Designing a minibinder for an Actinomycetota Nudix hydrolase domain-containing protein

The surface this binder covers is a helix and its neighboring loops on a Nudix hydrolase domain-containing protein from Actinomycetota. It presents leucine, isoleucine, alanine and histidine side chains, with charged residues around them.

Target sequence: MPTPDFVLRLREKIGHDLLWMTGVTAVILDERDRILLCRRADNGAWTPITGIVDPGEQPADTAVREAEEETGVRIAVEGLASVLSNPPLVFPNGDRAQFLDLTFRCRWVGGRARVNDEESTAVRWFPLDGLPEMSERMHRRIAAALGFSGRTDFAVGGAQSREAQNGGAGDSGSPSGRGSEAASDPS

The binder has 66 residues and meets this surface with two helices.

Starting binder sequence: MRISRNFRRSAIKLLRRVERAAKKGNIKKFKVGLSILIYAAANEARRLAREAAERSGLGRGRRRRR

The two are predicted to dock like this:
Amino acid sequence: MPTPDFVLRLREKIGHDLLWMTGVTAVILDERDRILLCRRADNGAWTPITGIVDPGEQPADTAVREAEEETGVRIAVEGLASVLSNPPLVFPNGDRAQFLDLTFRCRWVGGRARVNDEESTAVRWFPLDGLPEMSERMHRRIAAALGFSGRTDFAVGGAQSREAQNGGAGDSGSPSGRGSEAASDPS
Amino acid sequence: MRISRNFRRSAIKLLRRVERAAKKGNIKKFKVGLSILIYAAANEARRLAREAAERSGLGRGRRRRR
């Protein structure tokens, strides 16, 4: 995903100051409980579909839009599996950002999964017993979606705070295109 | 109070990965499967604890008043 225009305009006014944004993670499952993952062009990592919520957009609609834009699949959003704040991050150009992550459990309802934009080099369905290496943060999001039973997971007290203190420096868990760098991470 | 169907189905598949990885000595696959399984189990345990607390609060209030 390229950096959204609204982010670029904000950077013109605030420079490198911290931008607080909302990111979406879509954990998309097919009938066999395989998970759709994209391989990022910028670092080769496998991740679920991620994206930034645009101004005026509902987060579930962001999940639907990003799935189609990046992979060509159509999805039904089954529920909000987790809400977690990611640790702050600093991009190489000095831009600071922090994401509120909304992770949705989603069901594939049509379309053939394929590379459909420049942000990914591969799109693949992975069985649960064959998932590739991913960040610990991504393991948490996938786990929340896999076990979702109508109750949203969230952190109270130390669990989220402890993770932010311990893991924030090296792991950019934010959606692609955050802050100001095209195709940067996330999520 | 019941274990969710989604958790049960996913846990079985993840445990199969953990078992196969351990048998083959594949540390990377073992870590992925185990990490996700541990997080999923923790989420389910929190859900069950919250349900138990909700029932205890409702039951305690009703019994005390009649």

All structures and binding effects here are computed, and only experiments could confirm them. Each variant is made from the working design, meaning the best so far, beginning with the starting sequence. Mutations are always in the binder, and target residues are marked as such.

Variant 1. Arg20 forms a salt bridge with target Asp129, Lys28 rests against target Glu133, and Arg50 against target Phe154. What follows from changing Arg20 to Glu, Lys28 to Asp and Arg50 to Met?

Prediction: This is a poorer predicted binder, with no reliable placement on the target, and it is set aside. Putting acids beside two target acids may cause repulsion, though the three effects cannot be separated.

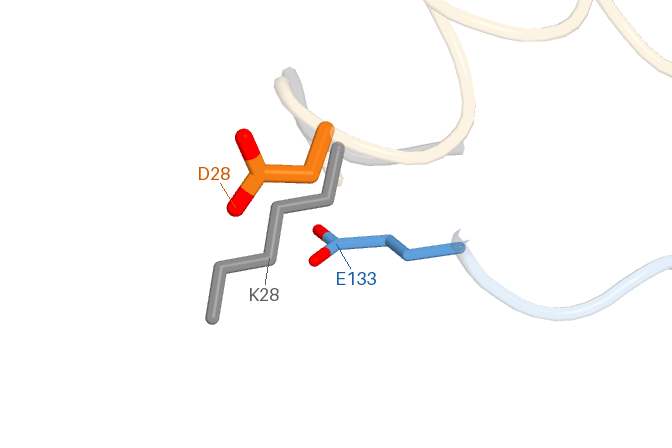
Lys28 to Asp near target Glu133, overlaid on the earlier pose, with the old side chain gray, the new one orange and the target blue. These views use one predicted model apiece and draw its polar contacts as dashes; the text counts only contacts that most of the models share.

Variant 2. What if the only mutation is Lys28 to Phe, at the helix 2 contact with target Glu133?

Prediction: The mutation is expected to reduce affinity sharply and is dropped. No clear binding pose emerges. A positive side chain probably suits this acidic neighbor, and neither Phe nor Asp supplies one.

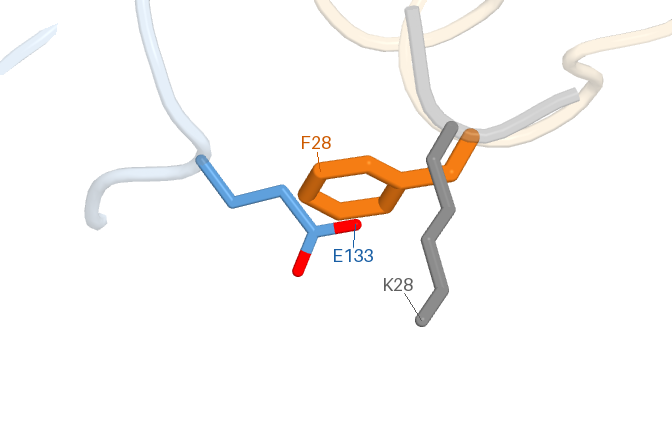
Lys28 to Phe near target Glu133, overlaid on the earlier pose.

Variant 3. Ser10, in helix 1, touches target Leu146 and hydrogen bonds to its backbone. How does Ser10 to Ala fare?

Prediction: It is predicted to strengthen binding and enters the working design. Ala10 still touches target Leu146, and Arg50 gains a hydrogen bond to the backbone of target Phe154. A small nonpolar group may suit this spot better than a hydroxyl, which is costly to remove from water.

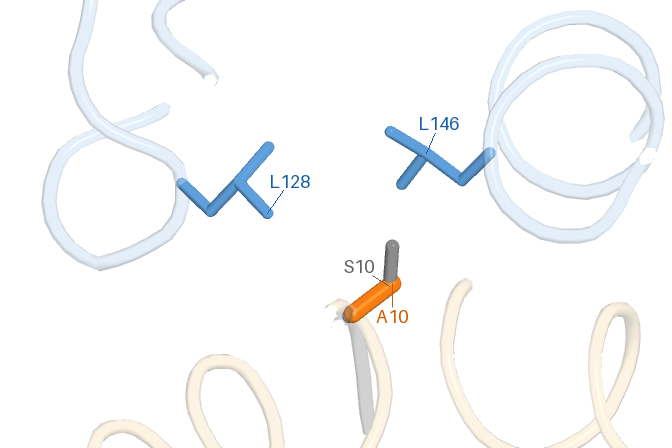
Ser10 to Ala beside target Leu128 and Leu146.

Variant 4. Phe7 grazes target Leu146 and Gly147, Val32 contacts target Glu133, and Ala40 sits on target Ala143. What is the effect of Phe7 to Glu, Val32 to Thr and Ala40 to Leu?

Prediction: The combination is computed to be unfavorable and is not kept. Glu7 remains peripheral, Thr32 meets target His139, and Leu40 stays on target Ala143. Ile36 loses target Ile142 and Tyr39 loses its hydrogen bond to target Glu136, suggesting a looser fit for helix 2.

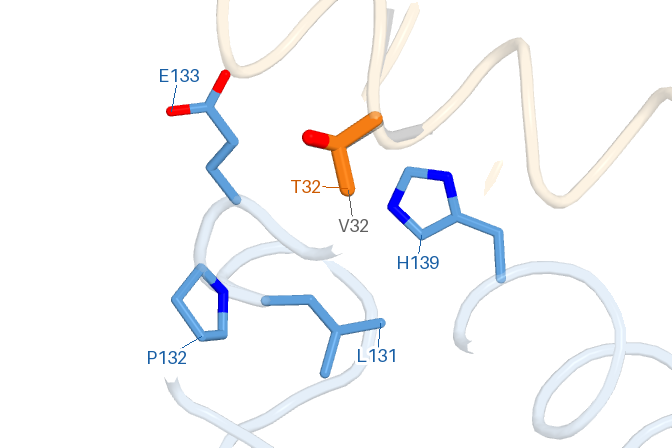
Val32 to Thr among target Leu131, Pro132, Glu133 and His139.

Variant 5. Lys13 pairs with target Asp33, touches target Leu128 and hydrogen bonds to the backbone of target Arg32. Arg17 bonds to the backbone of target Asp129 and Leu131. What happens with Lys13 to Leu and Arg17 to Gly, plus the peripheral Phe7 to Glu?

Prediction: Computed binding is about unchanged, so the working design stands. Leu13 lies against target Asp33 and Leu128, Glu7 meets target Gly147, and Gly17 hardly reaches the target. The polar bonds of Lys13 and Arg17 may be dispensable, or gains may offset losses.

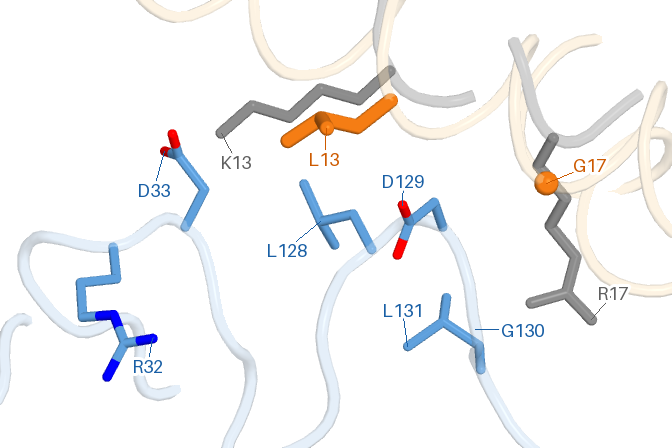
Lys13 to Leu and Arg17 to Gly with target Arg32, Asp33 and Leu128 through Leu131.

Variant 6. Arg9 forms a salt bridge with target Asp33, while Asn43 skims target Ala143, Ala144 and Asp153. What do Arg9 to Lys and Asn43 to Asp do?

Prediction: The variant scores about level with the working design, which is retained. Lys9 preserves the bridge. Asp43 brings a like charge near target Asp153, perhaps offset by a new hydrogen bond from Ser35 to target Glu136.

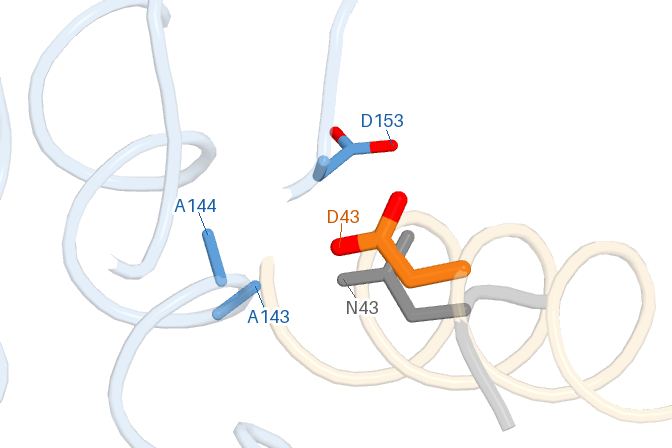
Asn43 to Asp near target Ala143, Ala144 and Asp153.

Variant 7. Ala10 touches target Leu146, Ala40 touches target Ala143, and Glu51 pairs with target Arg151. How does the design respond to Ala10 to Val, Ala40 to Pro and Glu51 to Gln?

Prediction: The set is predicted to weaken binding greatly and is discarded. The binder's position becomes uncertain. Proline is a likely cause because it interrupts a helix's backbone hydrogen bonds, although Val10 could also crowd its site.

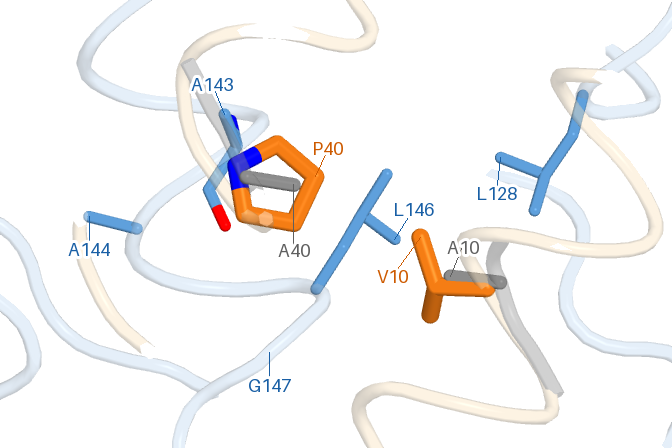
Ala10 to Val and Ala40 to Pro near target Leu128, Ala143 and Leu146, overlaid on the earlier pose.

Variant 8. Along helix 2, Ala40 meets target Ala143, Arg50 holds target Phe154, and Glu54 pairs with target Arg151. What comes of Ala40 to Val, Arg50 to Ala and Glu54 to Ile?

Prediction: The result is a much poorer predicted binder and is not adopted. It sits in a different pose, with Val40 on target Leu146 and no lasting contact from Ala50 or Ile54. Valine branches close to the backbone and may fit this helix badly, but its effect is not isolated.

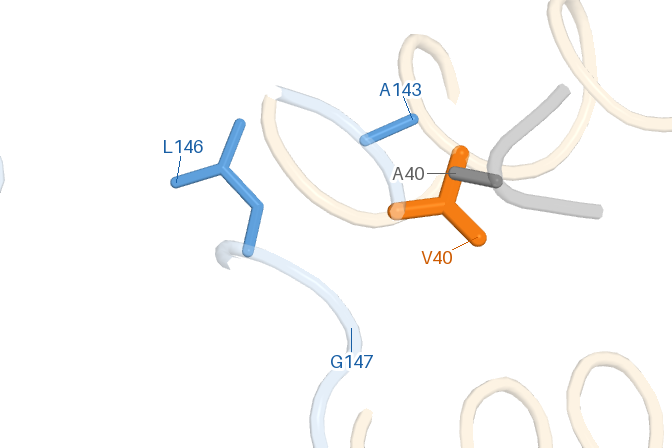
Ala40 to Val with target Ala143, Leu146 and Gly147.

Variant 9. Lys13 contacts target Arg32, Asp33 and Leu128, Leu15 has no regular target partner, and Ala40 rests on target Ala143. What about Lys13 to Leu, Leu15 to Gly and Ala40 to Leu?

Prediction: Together they are expected to enhance affinity, and all three join the working design. Leu13 lies on target Asp33 and Leu128, Leu40 spans target Ala143 and Leu146, and Gly15 stays off the interface. Broader nonpolar contact is a plausible reason, though each leucine appeared earlier in a combination that brought no gain.

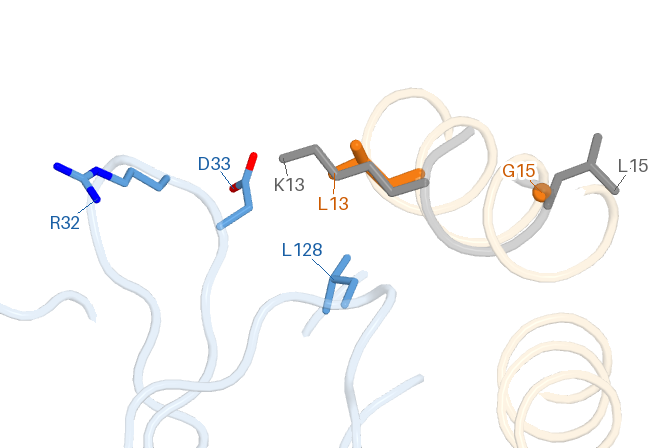
Lys13 to Leu and Leu15 to Gly, with target Arg32, Asp33 and Leu128.

Variant 10. Phe7 still only brushes target Leu146 and Gly147. What does Phe7 to Glu do alone?

Prediction: It is computed to be strongly unfavorable, yields no dependable pose and is rejected. Such light contacts do not explain the loss. Variant 5 tolerated the same mutation, so its cost seems to depend on the surrounding sequence.

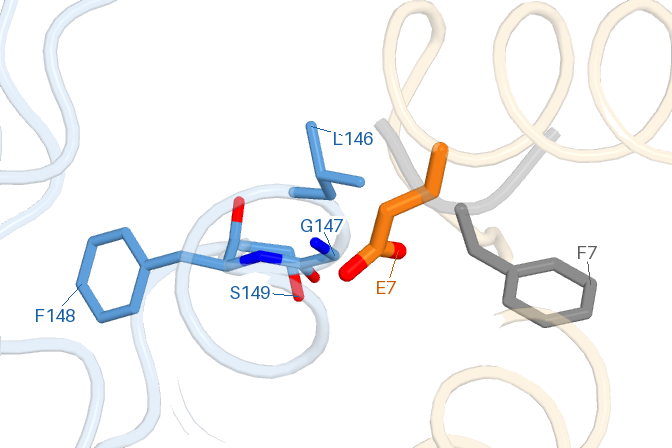
Phe7 to Glu near target Leu146 through Ser149, overlaid on the earlier pose.

Variant 11. Asn6 touches target Gly147 and hydrogen bonds to the backbone of target Phe148, while Lys29 has no consistent contact. How do Asn6 to Glu and Lys29 to His affect binding?

Prediction: Expected affinity stays about the same, and neither is carried forward. Glu6 lies along target Gly147, Phe148 and Ser149, possibly making up for the lost hydrogen bond. His29 finds no stable partner.

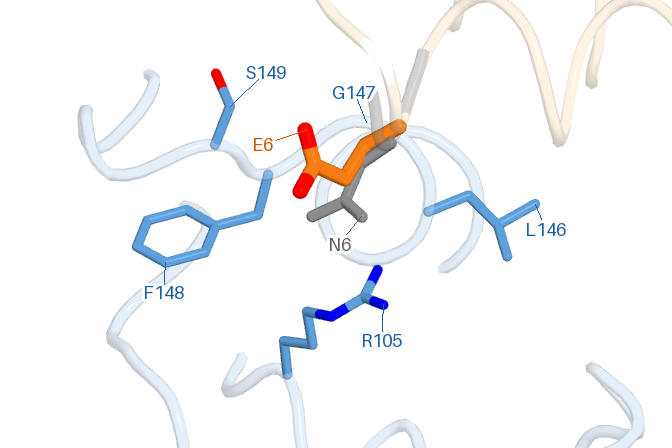
Asn6 to Glu with target Arg105 and Leu146 through Ser149.

Variant 12. Val32 now sits against target Glu133 and His139. What is the effect of Val32 to Thr by itself?

Prediction: The mutation is computed to be roughly neutral, and Val32 stays. Thr32 makes only glancing contact with target Leu131 through Glu133 and His139. Its similar size and shape may explain the tolerance.

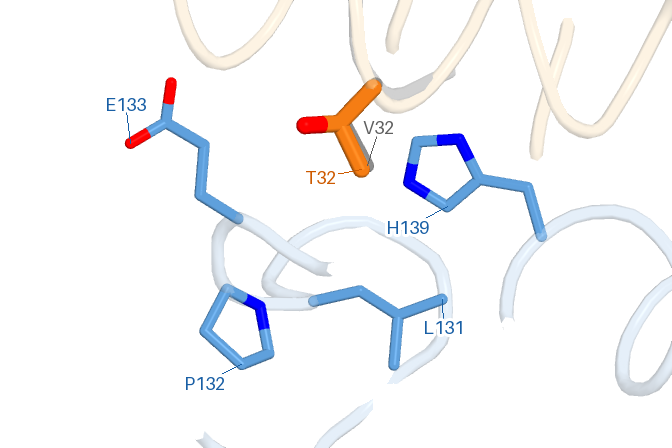
Val32 to Thr beside target Leu131, Pro132, Glu133 and His139.

Variant 13. Phe7 borders target Leu146 and Gly147, and Arg9 pairs with target Asp33. What follows from Phe7 to Leu and Arg9 to Tyr?

Prediction: This variant scores far below the working design, cannot be placed with confidence and is dropped. Tyrosine cannot form the salt bridge that lysine preserved, which may matter, but losing Phe7 could contribute too.

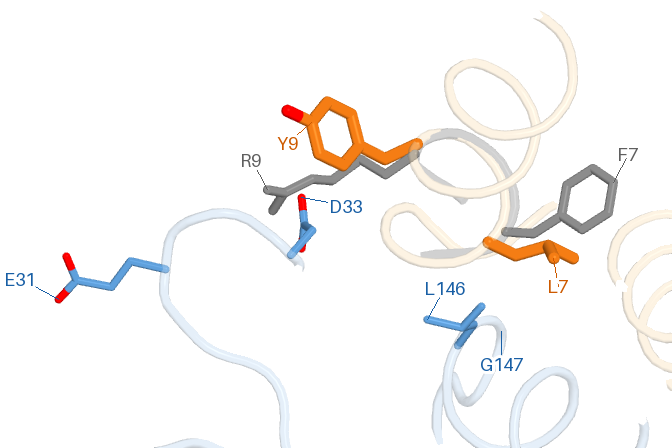
Arg9 to Tyr and Phe7 to Leu near target Glu31, Asp33, Leu146 and Gly147, overlaid on the earlier pose.

Variant 14. Arg20 forms a salt bridge with target Asp129. How does Arg20 to Lys compare?

Prediction: It is a comparable predicted binder, and Arg20 remains. Lys20 holds no regular contact, suggesting that this bridge is not essential when the positive charge is kept.

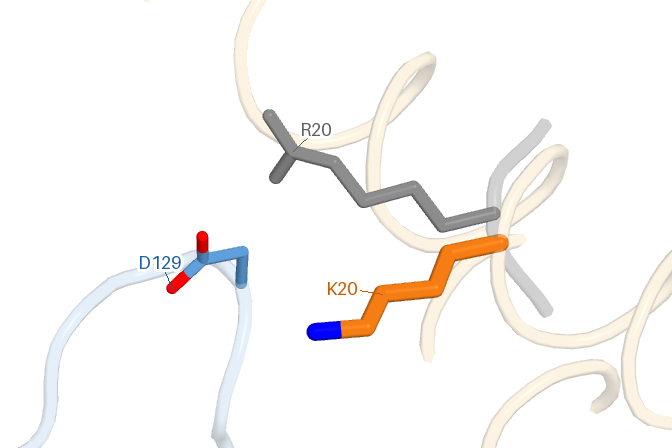
Arg20 to Lys near target Asp129.

Variant 15. Ser4, in the loop before helix 1, lightly touches target Gly147 and Ser149. What happens on changing Ser4 to Val?

Prediction: The mutation is predicted to weaken binding severely, leaving no well-defined pose, so Ser4 stays. Its target contacts offer little explanation. Serine often caps the start of a helix with its hydroxyl, a possible role that valine could not fill.

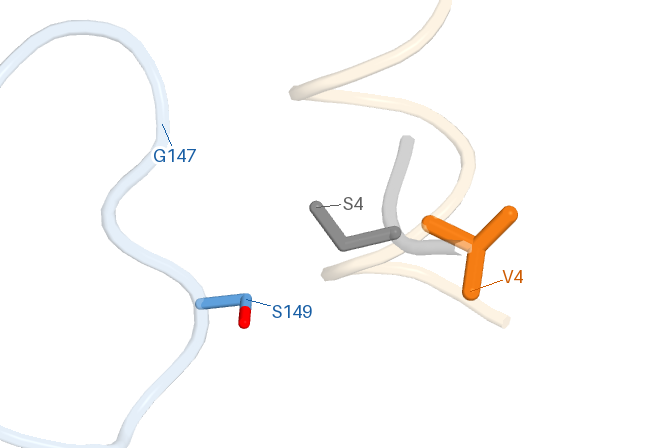
Ser4 to Val near target Gly147 and Ser149, overlaid on the earlier pose.

Variant 16. Ser35 hydrogen bonds to target His139, Asn43 skims target Ala144 and Asp153, and Arg46 forms a salt bridge with that aspartate. What results from Ser35 to Asn, Asn43 to Ala and Arg46 to Tyr?

Prediction: They are expected to reduce affinity greatly and are not kept. Asn35 touches target His139 without the hydrogen bond, Ala43 has no firm contact, and Tyr46 only grazes target Phe154. Losing both polar links probably contributes.

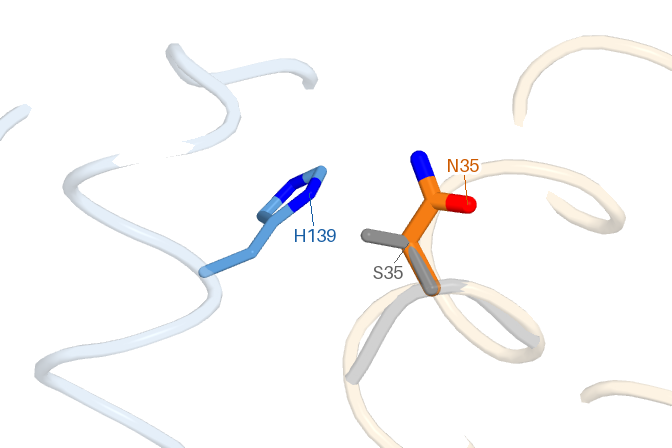
Ser35 to Asn beside target His139.

Variant 17. Glu51 forms a salt bridge with target Arg151. What does Glu51 to Gln do on its own?

Prediction: Computed binding hardly changes, and the working design stands. Gln51 makes no lasting contact, so the bridge seems to add little. This points toward the other mutations as the cause of the loss in variant 7.

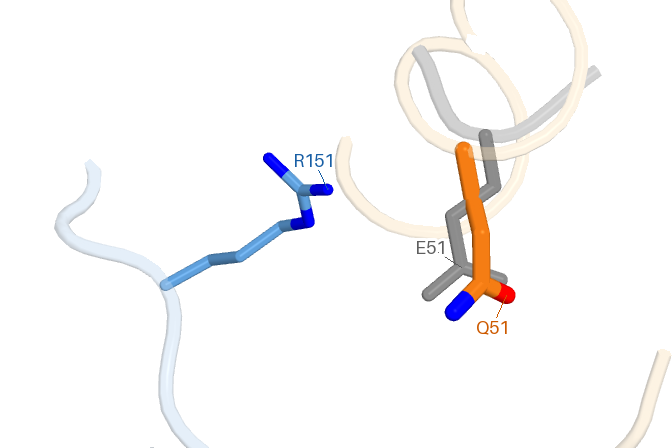
Glu51 to Gln near target Arg151.

Variant 18. Arg17 hydrogen bonds to the backbone of target Leu128, Asp129 and Leu131, while Arg50 lies on target Phe154 and bonds to its backbone. How do Arg17 to Gly and Arg50 to Ser fare?

Prediction: The pair is predicted to strengthen binding greatly and enters the working design. Gly17 just brushes target Asp129, Ser50 just brushes target Arg151, and Glu54 loses its bridge to that arginine. These contacts do not explain the gain. Removing two long, charged side chains might let the helices settle better, but neither mutation can be credited alone.

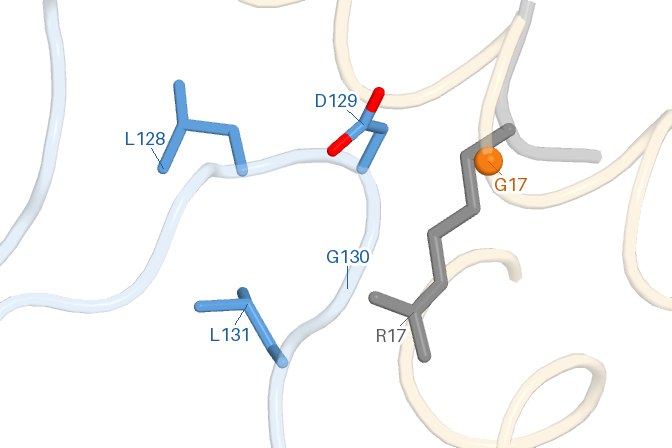
Arg17 to Gly beside target Leu128 through Leu131.

Variant 18 is the best design overall and a far better predicted binder than the start. It carries Ser10 to Ala, Lys13 to Leu, Leu15 to Gly, Arg17 to Gly, Ala40 to Leu and Arg50 to Ser, and its interface is modelled with confidence.

Final binder sequence: MRISRNFRRAAILLGRGVERAAKKGNIKKFKVGLSILIYLAANEARRLASEAAERSGLGRGRRRRR

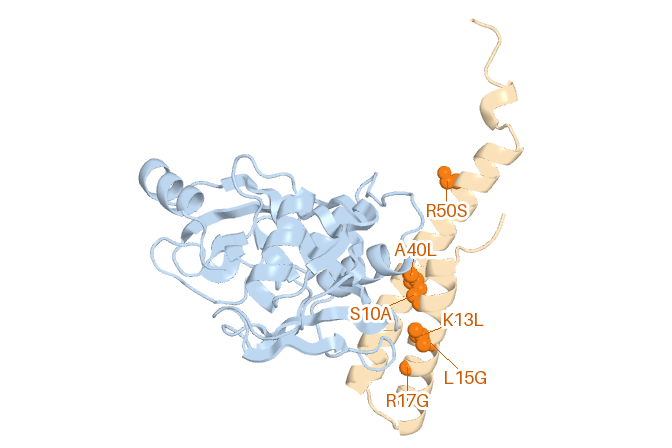
The whole final complex, with the target pale blue, the binder pale orange and side chains that differ from the start as orange spheres.

The predictions favor a nonpolar center: Ala10 on target Leu146, Leu13 and Leu14 on target Leu128, Ile36 on target His139, Ile142 and Ala143, and Leu40 across target Ala143 and Leu146. Of these, only Ala10 is shown to help by itself. Nearby, position 32 accepts Val or Thr, and the aromatic Tyr39, never varied, covers target Glu136, His139 and Arg140.

Around that center, they favor positive side chains facing target acids: Lys28 at target Glu133 and, on less direct evidence, Arg or Lys at position 9 for target Asp33 and Arg46 for target Asp153. The small hydroxyl side chain of Ser35 appears to suit target His139. The salt bridges from positions 20, 51 and 54 look dispensable, and small residues are favored at 17 and 50 when introduced together.

The predictions argue against replacing Ser4 or Phe7, however light their contacts, and against removing the positive charge at 28. Acids facing target Asp129 and Glu133, and Pro or Val at 40, also look best avoided, although they appear only in combinations.